# Antibody variants against citrate lyase acyl carrier protein

The target is a bacterial citrate lyase acyl carrier protein. Its binding site is a set of strands and neighbouring loops that mixes hydrophobic, polar and charged side chains.

Target sequence: MTPKFKAQAGTFESSDIMILIEPVQPDTGRQVDISSTVILQFEADITKTIIQVLDELEIKDVHLIAKDKGALNQTIRARVETAIKRSLGIQKGTL

The binder is an antibody Fv, numbered sequentially along each chain rather than by an antibody scheme.

Starting design: VH: QITLKESGPTLVKPTQTLTLTCTFSGFSASDSQLGISWIRQPPGKALEWLASIYFKGFKYYNPSLKSRLTVTKDTSKNQVVLTMTNMDPVDTATYYCARSRLRIFDYWGQGTLVTVSS VL: DIQMTQSPSSLSTSVGDRVTITCRASQDIIWGLAWYQQKPGKAPKLLIYDADTLQSGVASRFSGSGSGTDFTFTISSLQPEDVATYFCQQDLSLPLTFGQGTKLEIK

This is the structural model for those sequences.
């Protein structure tokens, strides 16, 4: 599946993460950009969680921007899933 | 020490193609979250984003200029090249390259003034 | 395109004064805002990103706040070396766009 719409999920609050989706052309691959208030070593864990959700949803081509304020892994997973579904037109709240 | 430097012609005639090279050092082109962007500033005017290229190969162009812009990279030489076709006197500006992460520009070159005149 | 509008366009104040500059986005940009300093004849320098996060190596007298469409940049105590043009940039949507700048001078 390939995202069709710009989309977002999450909030600006502590313990949350904002996920932004930019559609890209098919066969472009993935770009995952992360900014976080946690120490740098935890950014790899955030990236791993995001990639796991992209793999589960079979998203091969996307530019995903994540701005984290200390979200738990389960929150990260939920926000990525919601943003991807919005970018596919499956849920309301697309940009 | 992170550095970027723009190189290329400083005087271009109308209709000619401008080619600028950004040479960078102090950070790895293997970092897929990084890229190089081109931004220009006409004398006394606001900054205008032109293009971005991420080291993974993703490219983005300002839609108002997209037909005139090409950005490429040669990561083995730590270089990014901007090509802008059909130059006009209104394109006279200082052209900067900058390191991009998360769509912001954390390190900039000194800039190069490009004058477009007959 | 998201238009960024700064206020004021210029400001003249004294060393030690508190300086406040505002930036307004034409659309909700959440916290996707950066602030830059550009001294005369020099390249811009990133000061603040994500609306309120200080770039490494930037003096603590600089700060930012806001979210959504309204953002504020503050210098808590103006220093002589802070004479520059300051401008905001939104990072949420392409094309990336900058404010027109605020020229800061010392009386």
């Amino acid at each position: 599946m390939t995202p069709k719409f710009k989309a977002q999920a999450g909030t600006f609050e502590s313990s949350d993460i904002m996920i932004l989706i930019e559609p890209v052309q098919p066969d472009t691959g993935r770009q995952v950009d992360i900014s976080s208030t946690v120490i740098l070593q935890f950014e790899a864990d955030i990236t791993k969680t995001i990639i796991q959700v992209l793999d589960e949803l079979e998203i091969k081509d996307v530019h995903l921007i994540a701005k984290d304020k200390g979200a738990l892994n389960q929150t990260i997973r939920a926000r990525v899933e919601t943003a991807i579904k919005r970018s596919l037109g499956i849920q309301k709240g697309t940009l | 020490q992170i550095t970027l430097k723009e190189s290329g012609p400083t005087l271009v005639k109308p209709t000619q193609t401008l080619t600028l090279t950004c040479t960078f050092s102090g950070f790895s082109a293997s970092d897929s979250q990084l890229g190089i962007s081109w931004i220009r500033q006409p004398p006394g005017k606001a900054l205008e984003w032109l293009a971005s290229i991420y080291f993974k190969g993703f490219k983005y162009y300002n839609p108002s200029l997209k037909s005139r812009l090409t950005v490429t990279k040669d990561t083995s030489k730590n270089q990014v090249v901007l090509t802008m076709t059909n130059m006009d006197p209104v394109d006279t500006a200082t052209y900067y390259c900058a390191r991009s992460r998360l769509r912001i520009f954390d390190y900039w070159g000194q800039g190069t003034l490009v004058t477009v005149s007959s | 395109d998201i238009q960024m509008t700064q206020s004021p366009s210029s400001l003249s104040t004294s060393v030690g004064d508190r300086v406040t500059i505002t930036c307004r986005a034409s659309q909700d940009i959440i916290w996707g805002l950066a602030w830059y300093q550009q001294k005369p004849g020099k390249a811009p320098k990133l000061l603040i990103y994500d609306a309120d996060t200080l770039q490494s190596g930037v003096a603590s007298r600089f700060s930012g706040s806001g979210s959504g469409t309204d953002f504020t940049f503050t210098i808590s105590s103006l220093q002589p070396e802070d004479v520059a043009t300051y401008f905001c940039q939104q990072d949420l949507s392409l094309p990336l766009t900058f404010g027109q700048g605020t020229k800061l001078e010392i009386k």

All structures and rankings here come from computation, not from measurements of binding. In the starting model, the heavy chain lies mainly along target Arg30 to Ser35 and His63, while the light chain meets target Lys6, Phe12, Met18, Leu20 and Lys67. Each trial mutates the template, meaning the best design so far, and is compared with it.

## Trial 1

With tryptophan in place of heavy-chain Gln33 and asparagine in place of light-chain Tyr49, the design ranks far worse. Gln33, in CDR-H1, rests against target Asp33 and hydrogen-bonds to the backbone of target Ile34, whereas Tyr49 is a framework residue with no consistent target contact. The variant cannot be placed reliably on the target. Losing the glutamine is the likelier cause, but the two mutations are not separated.

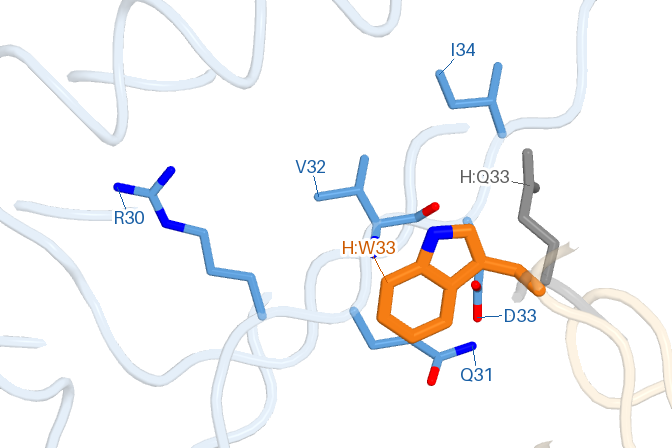
Tryptophan (orange) in place of heavy-chain Gln33 (gray), overlaid on the template's pose beside target Arg30 to Ile34 (blue). Here and below, any dashes link polar atoms that lie close in one sampled model; the text goes by what most predictions agree on, which may be fewer bonds.

## Trial 2

Tyrosine in place of heavy-chain Leu102 makes predicted binding far weaker. The leucine, in CDR-H3, lies across target Asp33, Ile34 and Ser35. With tyrosine, the model finds no convincing arrangement of the complex. A long, rigid aromatic side chain may be too large to fit against this strand.

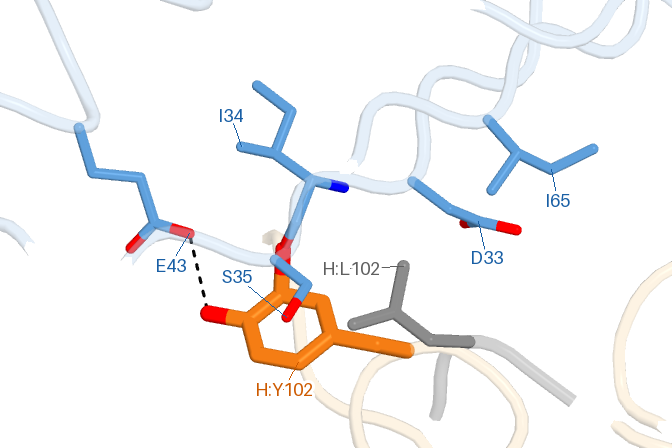
Tyrosine in place of heavy-chain Leu102, with target Asp33, Ile34 and Ser35.

## Trial 3

Asparagine in place of heavy-chain Tyr60 improves predicted binding. The CDR-H2 tyrosine both leans on target His63 and hydrogen-bonds to it, and asparagine keeps only the hydrogen bond. Nearby, heavy-chain Tyr54 gains packing and a hydrogen bond with target Asp33, and heavy-chain Lys56 meets target Gln31. The smaller polar residue may let the loop settle closer. This variant becomes the template.

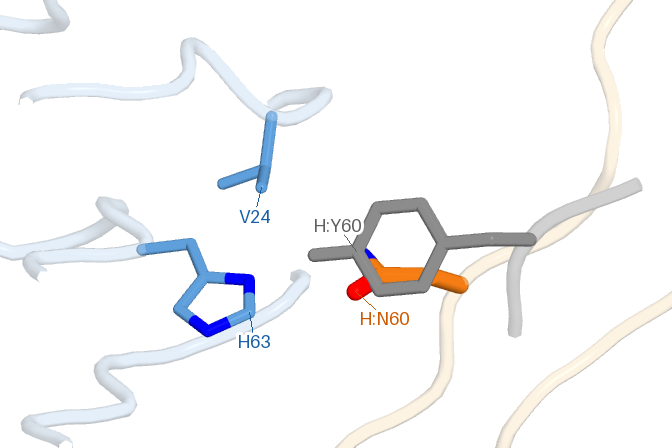
Asparagine in place of heavy-chain Tyr60, with target Val24 and His63.

## Trial 4

Valine in place of heavy-chain Gln33 leaves the design far less likely to bind, by the model. No dependable pose emerges, so the new contacts are unknown. Valine is short and branched, and its side chain cannot reproduce the glutamine's hydrogen bond to the backbone of target Ile34. That bond plausibly helps hold CDR-H1 in position.

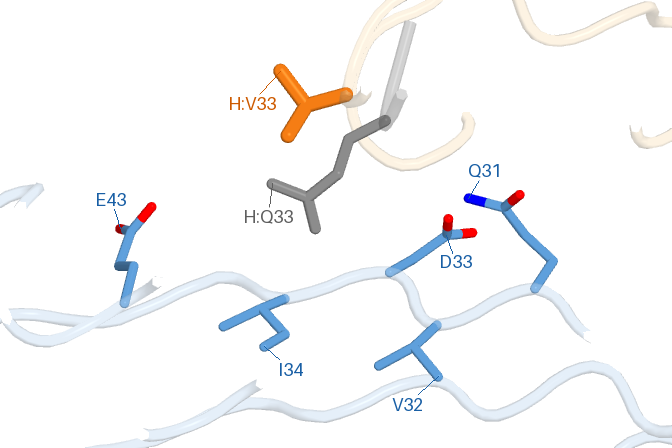
Valine in place of heavy-chain Gln33, with target Gln31 to Ile34.

## Trial 5

Alanine in place of heavy-chain Gly35, together with valine in place of light-chain Leu92, ranks better. Neither glycine nor alanine at this CDR-H1 position holds a contact with the target, and in CDR-L3 valine sits against target Leu20 as leucine does. The contacts do not explain the gain, and neither mutation can be credited alone. Both enter the template.

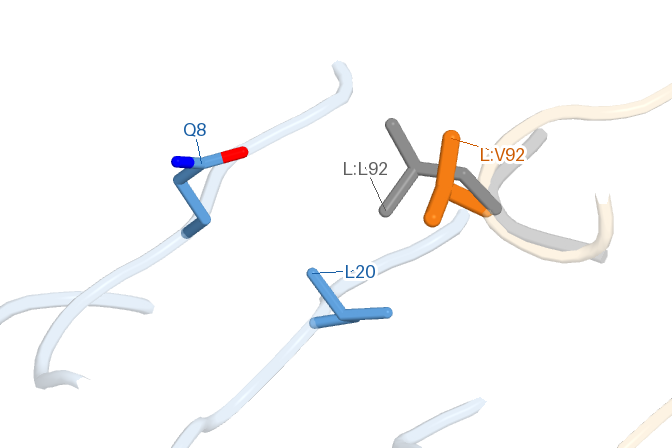
Valine in place of light-chain Leu92, with target Gln8 and Leu20.

## Trial 6

With histidine in place of heavy-chain Leu102, predicted binding is essentially unchanged. Histidine stays against target Ile34 and Ser35, gives up target Asp33 and adds a hydrogen bond to the Ile34 backbone. Heavy-chain Lys56 also gains a hydrogen bond to target Gln31, and light-chain Ile30 reaches target Leu20. These additions may only offset the lost packing and the cost of burying a polar ring. The template keeps leucine.

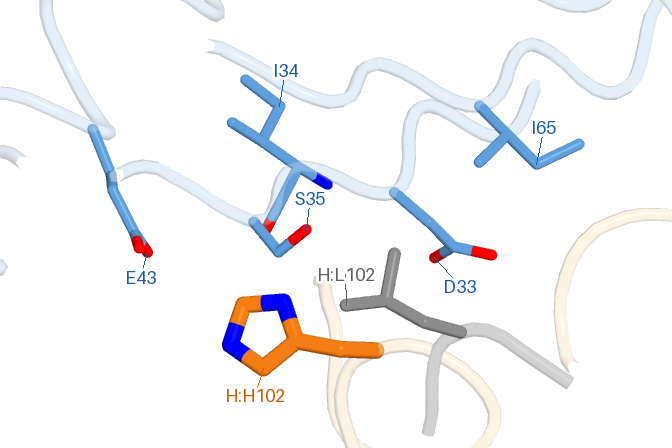
Histidine in place of heavy-chain Leu102, with target Asp33, Ile34 and Ser35.

## Trial 7

Arginine in place of heavy-chain Gln33 is expected to hurt badly. The packing against target Asp33 and the bond to the target Ile34 backbone disappear. Arginine instead forms a salt bridge with target Glu43, as does heavy-chain Arg101, while heavy-chain Arg103 gains packing against target Glu22. The new charge pairs apparently cannot replace the glutamine's fit to the strand.

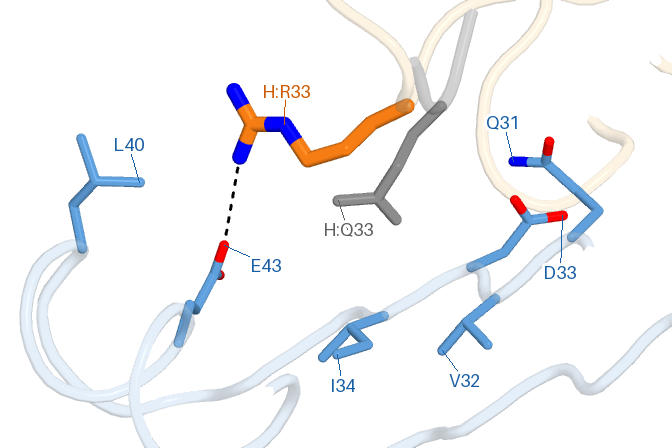
Arginine in place of heavy-chain Gln33, with target Asp33, Ile34 and Glu43.

## Trial 8

Leucine in place of light-chain Ser93 reduces predicted binding. The CDR-L3 serine hydrogen-bonds to target Lys6, while leucine only grazes target Glu22. A hydrogen bond from heavy-chain Tyr54 to target His63 is also lost. A hydrocarbon side chain seems a poor substitute for a hydroxyl near these charged residues.

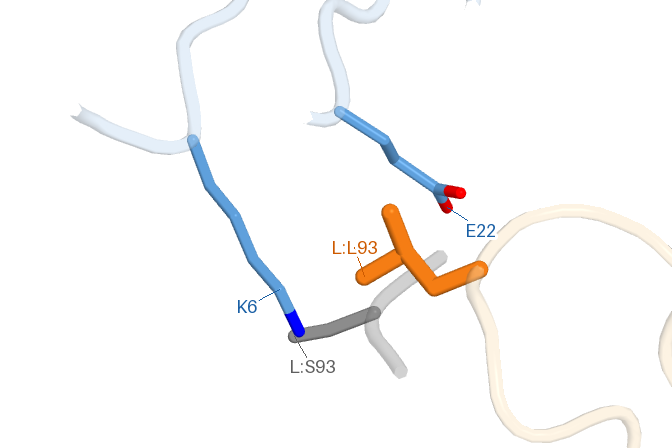
Leucine in place of light-chain Ser93, with target Lys6 and Glu22.

## Trial 9

The variant with aspartate in place of heavy-chain Phe58 ranks far worse. This CDR-H2 phenylalanine covers a broad patch made of target Val24, Thr28, Gly29, Arg30, Gln31 and His63. Aspartate scarcely reaches Thr28 and Gln31, and heavy-chain Tyr54 loses its contacts with target Asp33 and its hydrogen bond to target His63. New contacts, from light-chain Trp31 to target Lys69 and light-chain Ser67 to target Phe12, do not compensate. The patch probably needs nonpolar cover that a small, charged group cannot give.

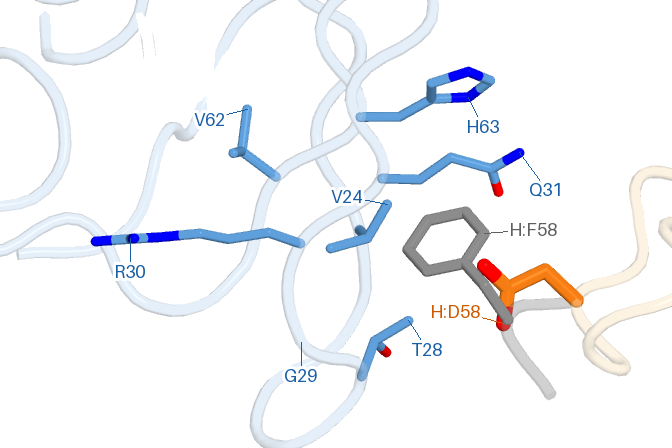
Aspartate in place of heavy-chain Phe58, with target Val24, Thr28 to Gln31 and His63.

## Trial 10

With alanine in place of light-chain Asp50, predicted binding is much weaker. The CDR-L2 aspartate forms a salt bridge with target Lys67, whereas alanine makes no lasting contact. The hydrogen bond between heavy-chain Tyr54 and target His63 goes too. A lysine enclosed by an interface generally needs a nearby negative charge, which likely explains the cost.

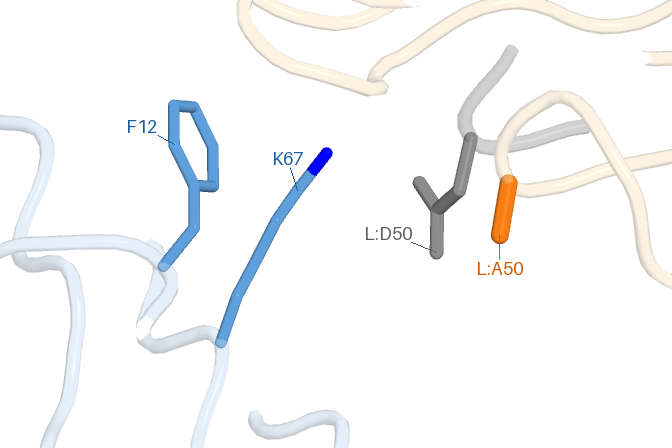
Alanine in place of light-chain Asp50, with target Phe12 and Lys67.

## Trial 11

Leucine in place of heavy-chain Phe58 makes the design more likely to bind, by the model. Leucine retains target Val24, Gln31 and His63 but releases target Thr28 to Arg30. Heavy-chain Tyr54 loses the same interactions as in trial 9, so those losses alone are unlikely to explain that result. A flexible hydrophobic side chain may fit the centre of this patch better than a flat ring, despite covering less of it. Leucine is carried forward.

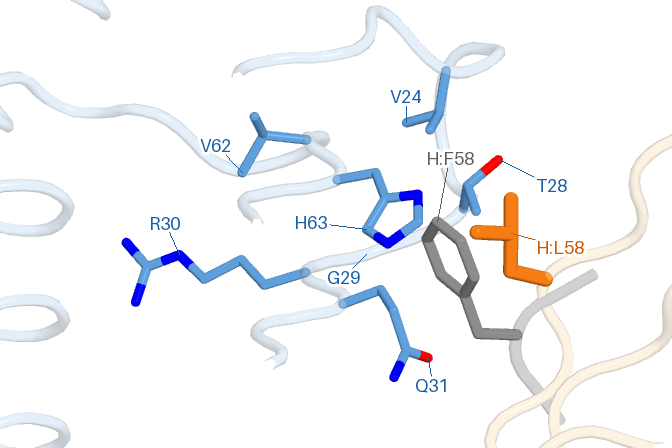
Leucine in place of heavy-chain Phe58, with target Val24, Thr28 to Gln31 and His63.

## Trial 12

Threonine in place of heavy-chain Leu58 sharply reduces predicted binding. It touches and hydrogen-bonds to target Gln31 but lacks the leucine's contacts with target Val24 and His63. As with aspartate, a short polar side chain appears unable to span the patch, even with a hydrogen bond in return.

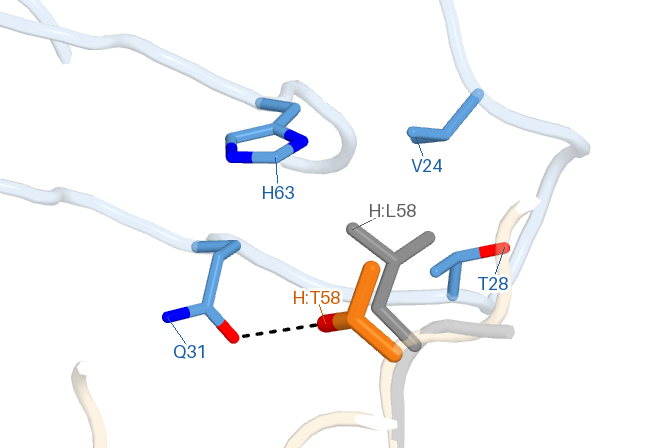
Threonine in place of heavy-chain Leu58, with target Val24, Thr28, Gln31 and His63.

## Trial 13

Combining asparagine in place of light-chain Ile30 with lysine in place of light-chain Asp91 is expected to hurt. In CDR-L1, the isoleucine's packing against target Met18 gives way to faint contact with target Phe12 and Met18. In CDR-L3, the salt bridge to target Lys67 is lost, and the new lysine finds no stable partner on the target. Poorer hydrophobic packing, the charge reversal or both could be responsible.

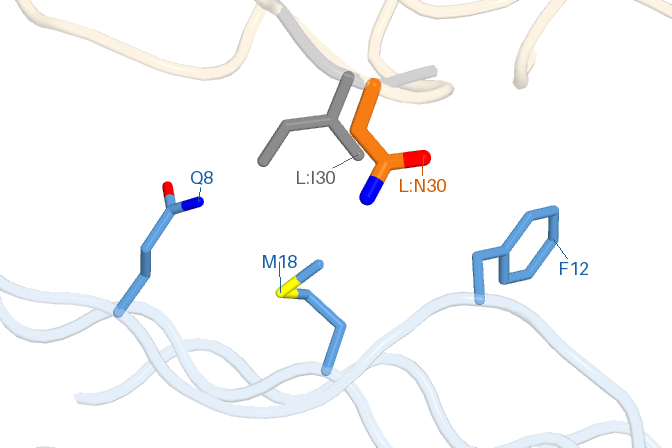
Asparagine in place of light-chain Ile30, with target Gln8, Phe12 and Met18.

## Trial 14

Proline in place of heavy-chain Leu102 ranks worse. Of the leucine's target partners, Asp33, Ile34 and Ser35, proline keeps only Asp33. Heavy-chain Leu58 also leaves target Val24, although heavy-chain Tyr54 regains target Asp33 and light-chain Trp31 meets target Lys69. Proline's short reach and constrained backbone may both impair the fit of CDR-H3.

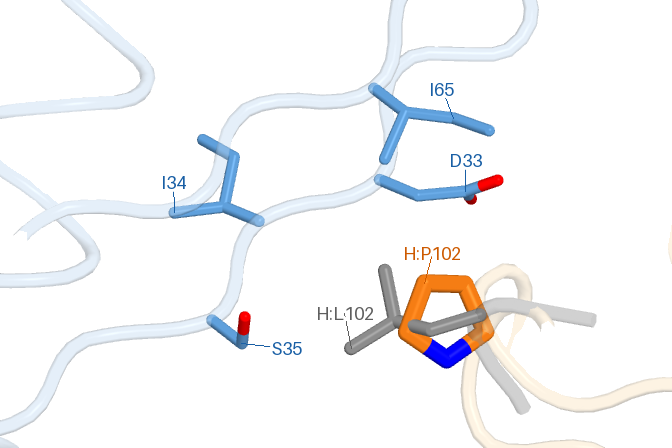
Proline in place of heavy-chain Leu102, with target Asp33, Ile34 and Ser35.

## Trial 15

With asparagine in place of heavy-chain Gln33 and valine in place of light-chain Asp91, predicted binding is weaker. Asparagine keeps the amide but is one carbon shorter, and it merely brushes target Gln31 to Asp33 without bonding to the target Ile34 backbone. Valine removes the salt bridge to target Lys67. Either loss is a plausible cause, and their shares remain unknown.

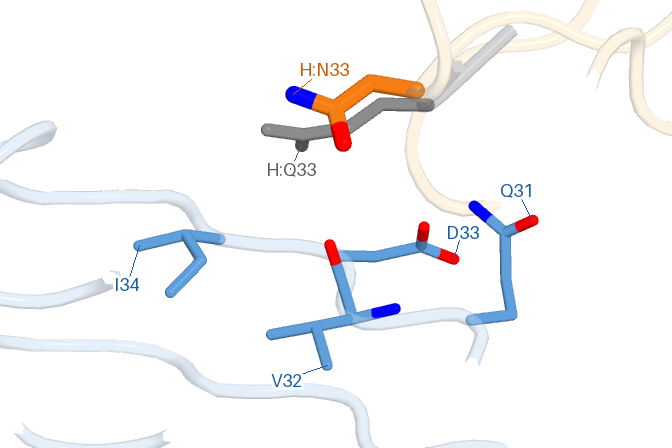
Asparagine in place of heavy-chain Gln33, with target Gln31 to Ile34.

## Trial 16

Aspartate in place of light-chain Val92 gives stronger predicted binding. In the current template, valine makes only glancing contact with target Glu22. Aspartate engages target Lys6 through a salt bridge and a backbone hydrogen bond. CDR-L1 contacts shift as well: light-chain Ile30 moves from target Met18 to Gln8, and light-chain Trp31 exchanges target Phe12 for Ile19 and Leu20. Turning a little-used position into a charge partner probably accounts for the gain, and the mutation is kept.

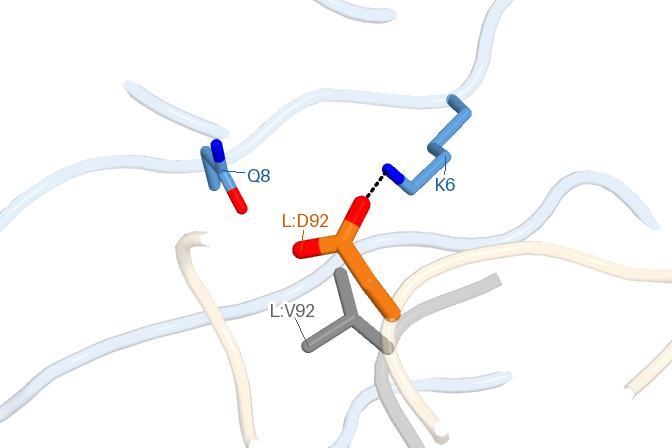
Aspartate in place of light-chain Val92, with target Lys6 and Gln8.

## The resulting design

The trial 16 variant is the best overall. It ranks far better than the start, and its interface is predicted with confidence. It carries heavy-chain Ala35, Leu58 and Asn60 and light-chain Asp92.

Final design: VH: QITLKESGPTLVKPTQTLTLTCTFSGFSASDSQLAISWIRQPPGKALEWLASIYFKGLKNYNPSLKSRLTVTKDTSKNQVVLTMTNMDPVDTATYYCARSRLRIFDYWGQGTLVTVSS VL: DIQMTQSPSSLSTSVGDRVTITCRASQDIIWGLAWYQQKPGKAPKLLIYDADTLQSGVASRFSGSGSGTDFTFTISSLQPEDVATYFCQQDDSLPLTFGQGTKLEIK

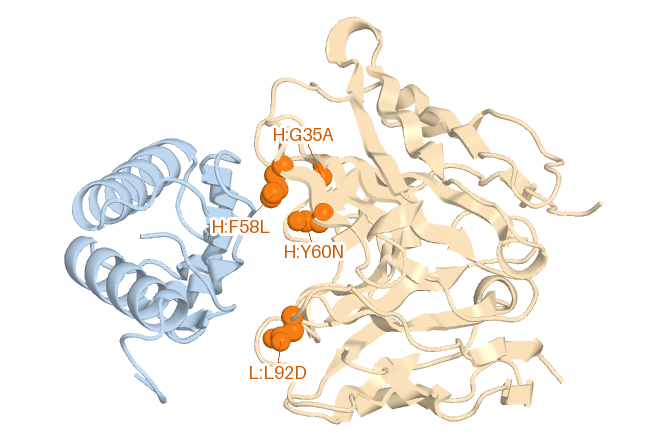
The whole final complex, with the target pale blue, the binder pale orange and side chains that differ from the start as orange spheres.

## What the predictions favor

Along target Asp33 to Ser35, the predictions favor backbone hydrogen bonds and closely matched side chains. Heavy-chain Gln33 and Arg101 both bond to the backbone of target Ile34, and every variant lacking that glutamine ranks lower. Heavy-chain position 102 accepts leucine or histidine, while proline and especially tyrosine are disfavored.

Over target Val24, Gln31 and His63, heavy-chain position 58 does best with a hydrophobic side chain, leucine ahead of phenylalanine. At heavy-chain position 60, asparagine is preferred to tyrosine, although it has no steady contact in the final model.

On the light chain, the model favors acidic or small polar partners for the target's lysines: Asp50 for target Lys67, and Asp92 and Ser93 for target Lys6. Light-chain Trp31 supplies broad packing but is never varied. Keeping light-chain Asp91 is prudent but less certain, since it changes only in paired mutations and its salt bridge is absent from the final model.

The predictions argue against short polar residues at heavy-chain position 58, against removing the lysines' partners, and against giving up a well-fitted contact merely to add a hydrogen bond or salt bridge.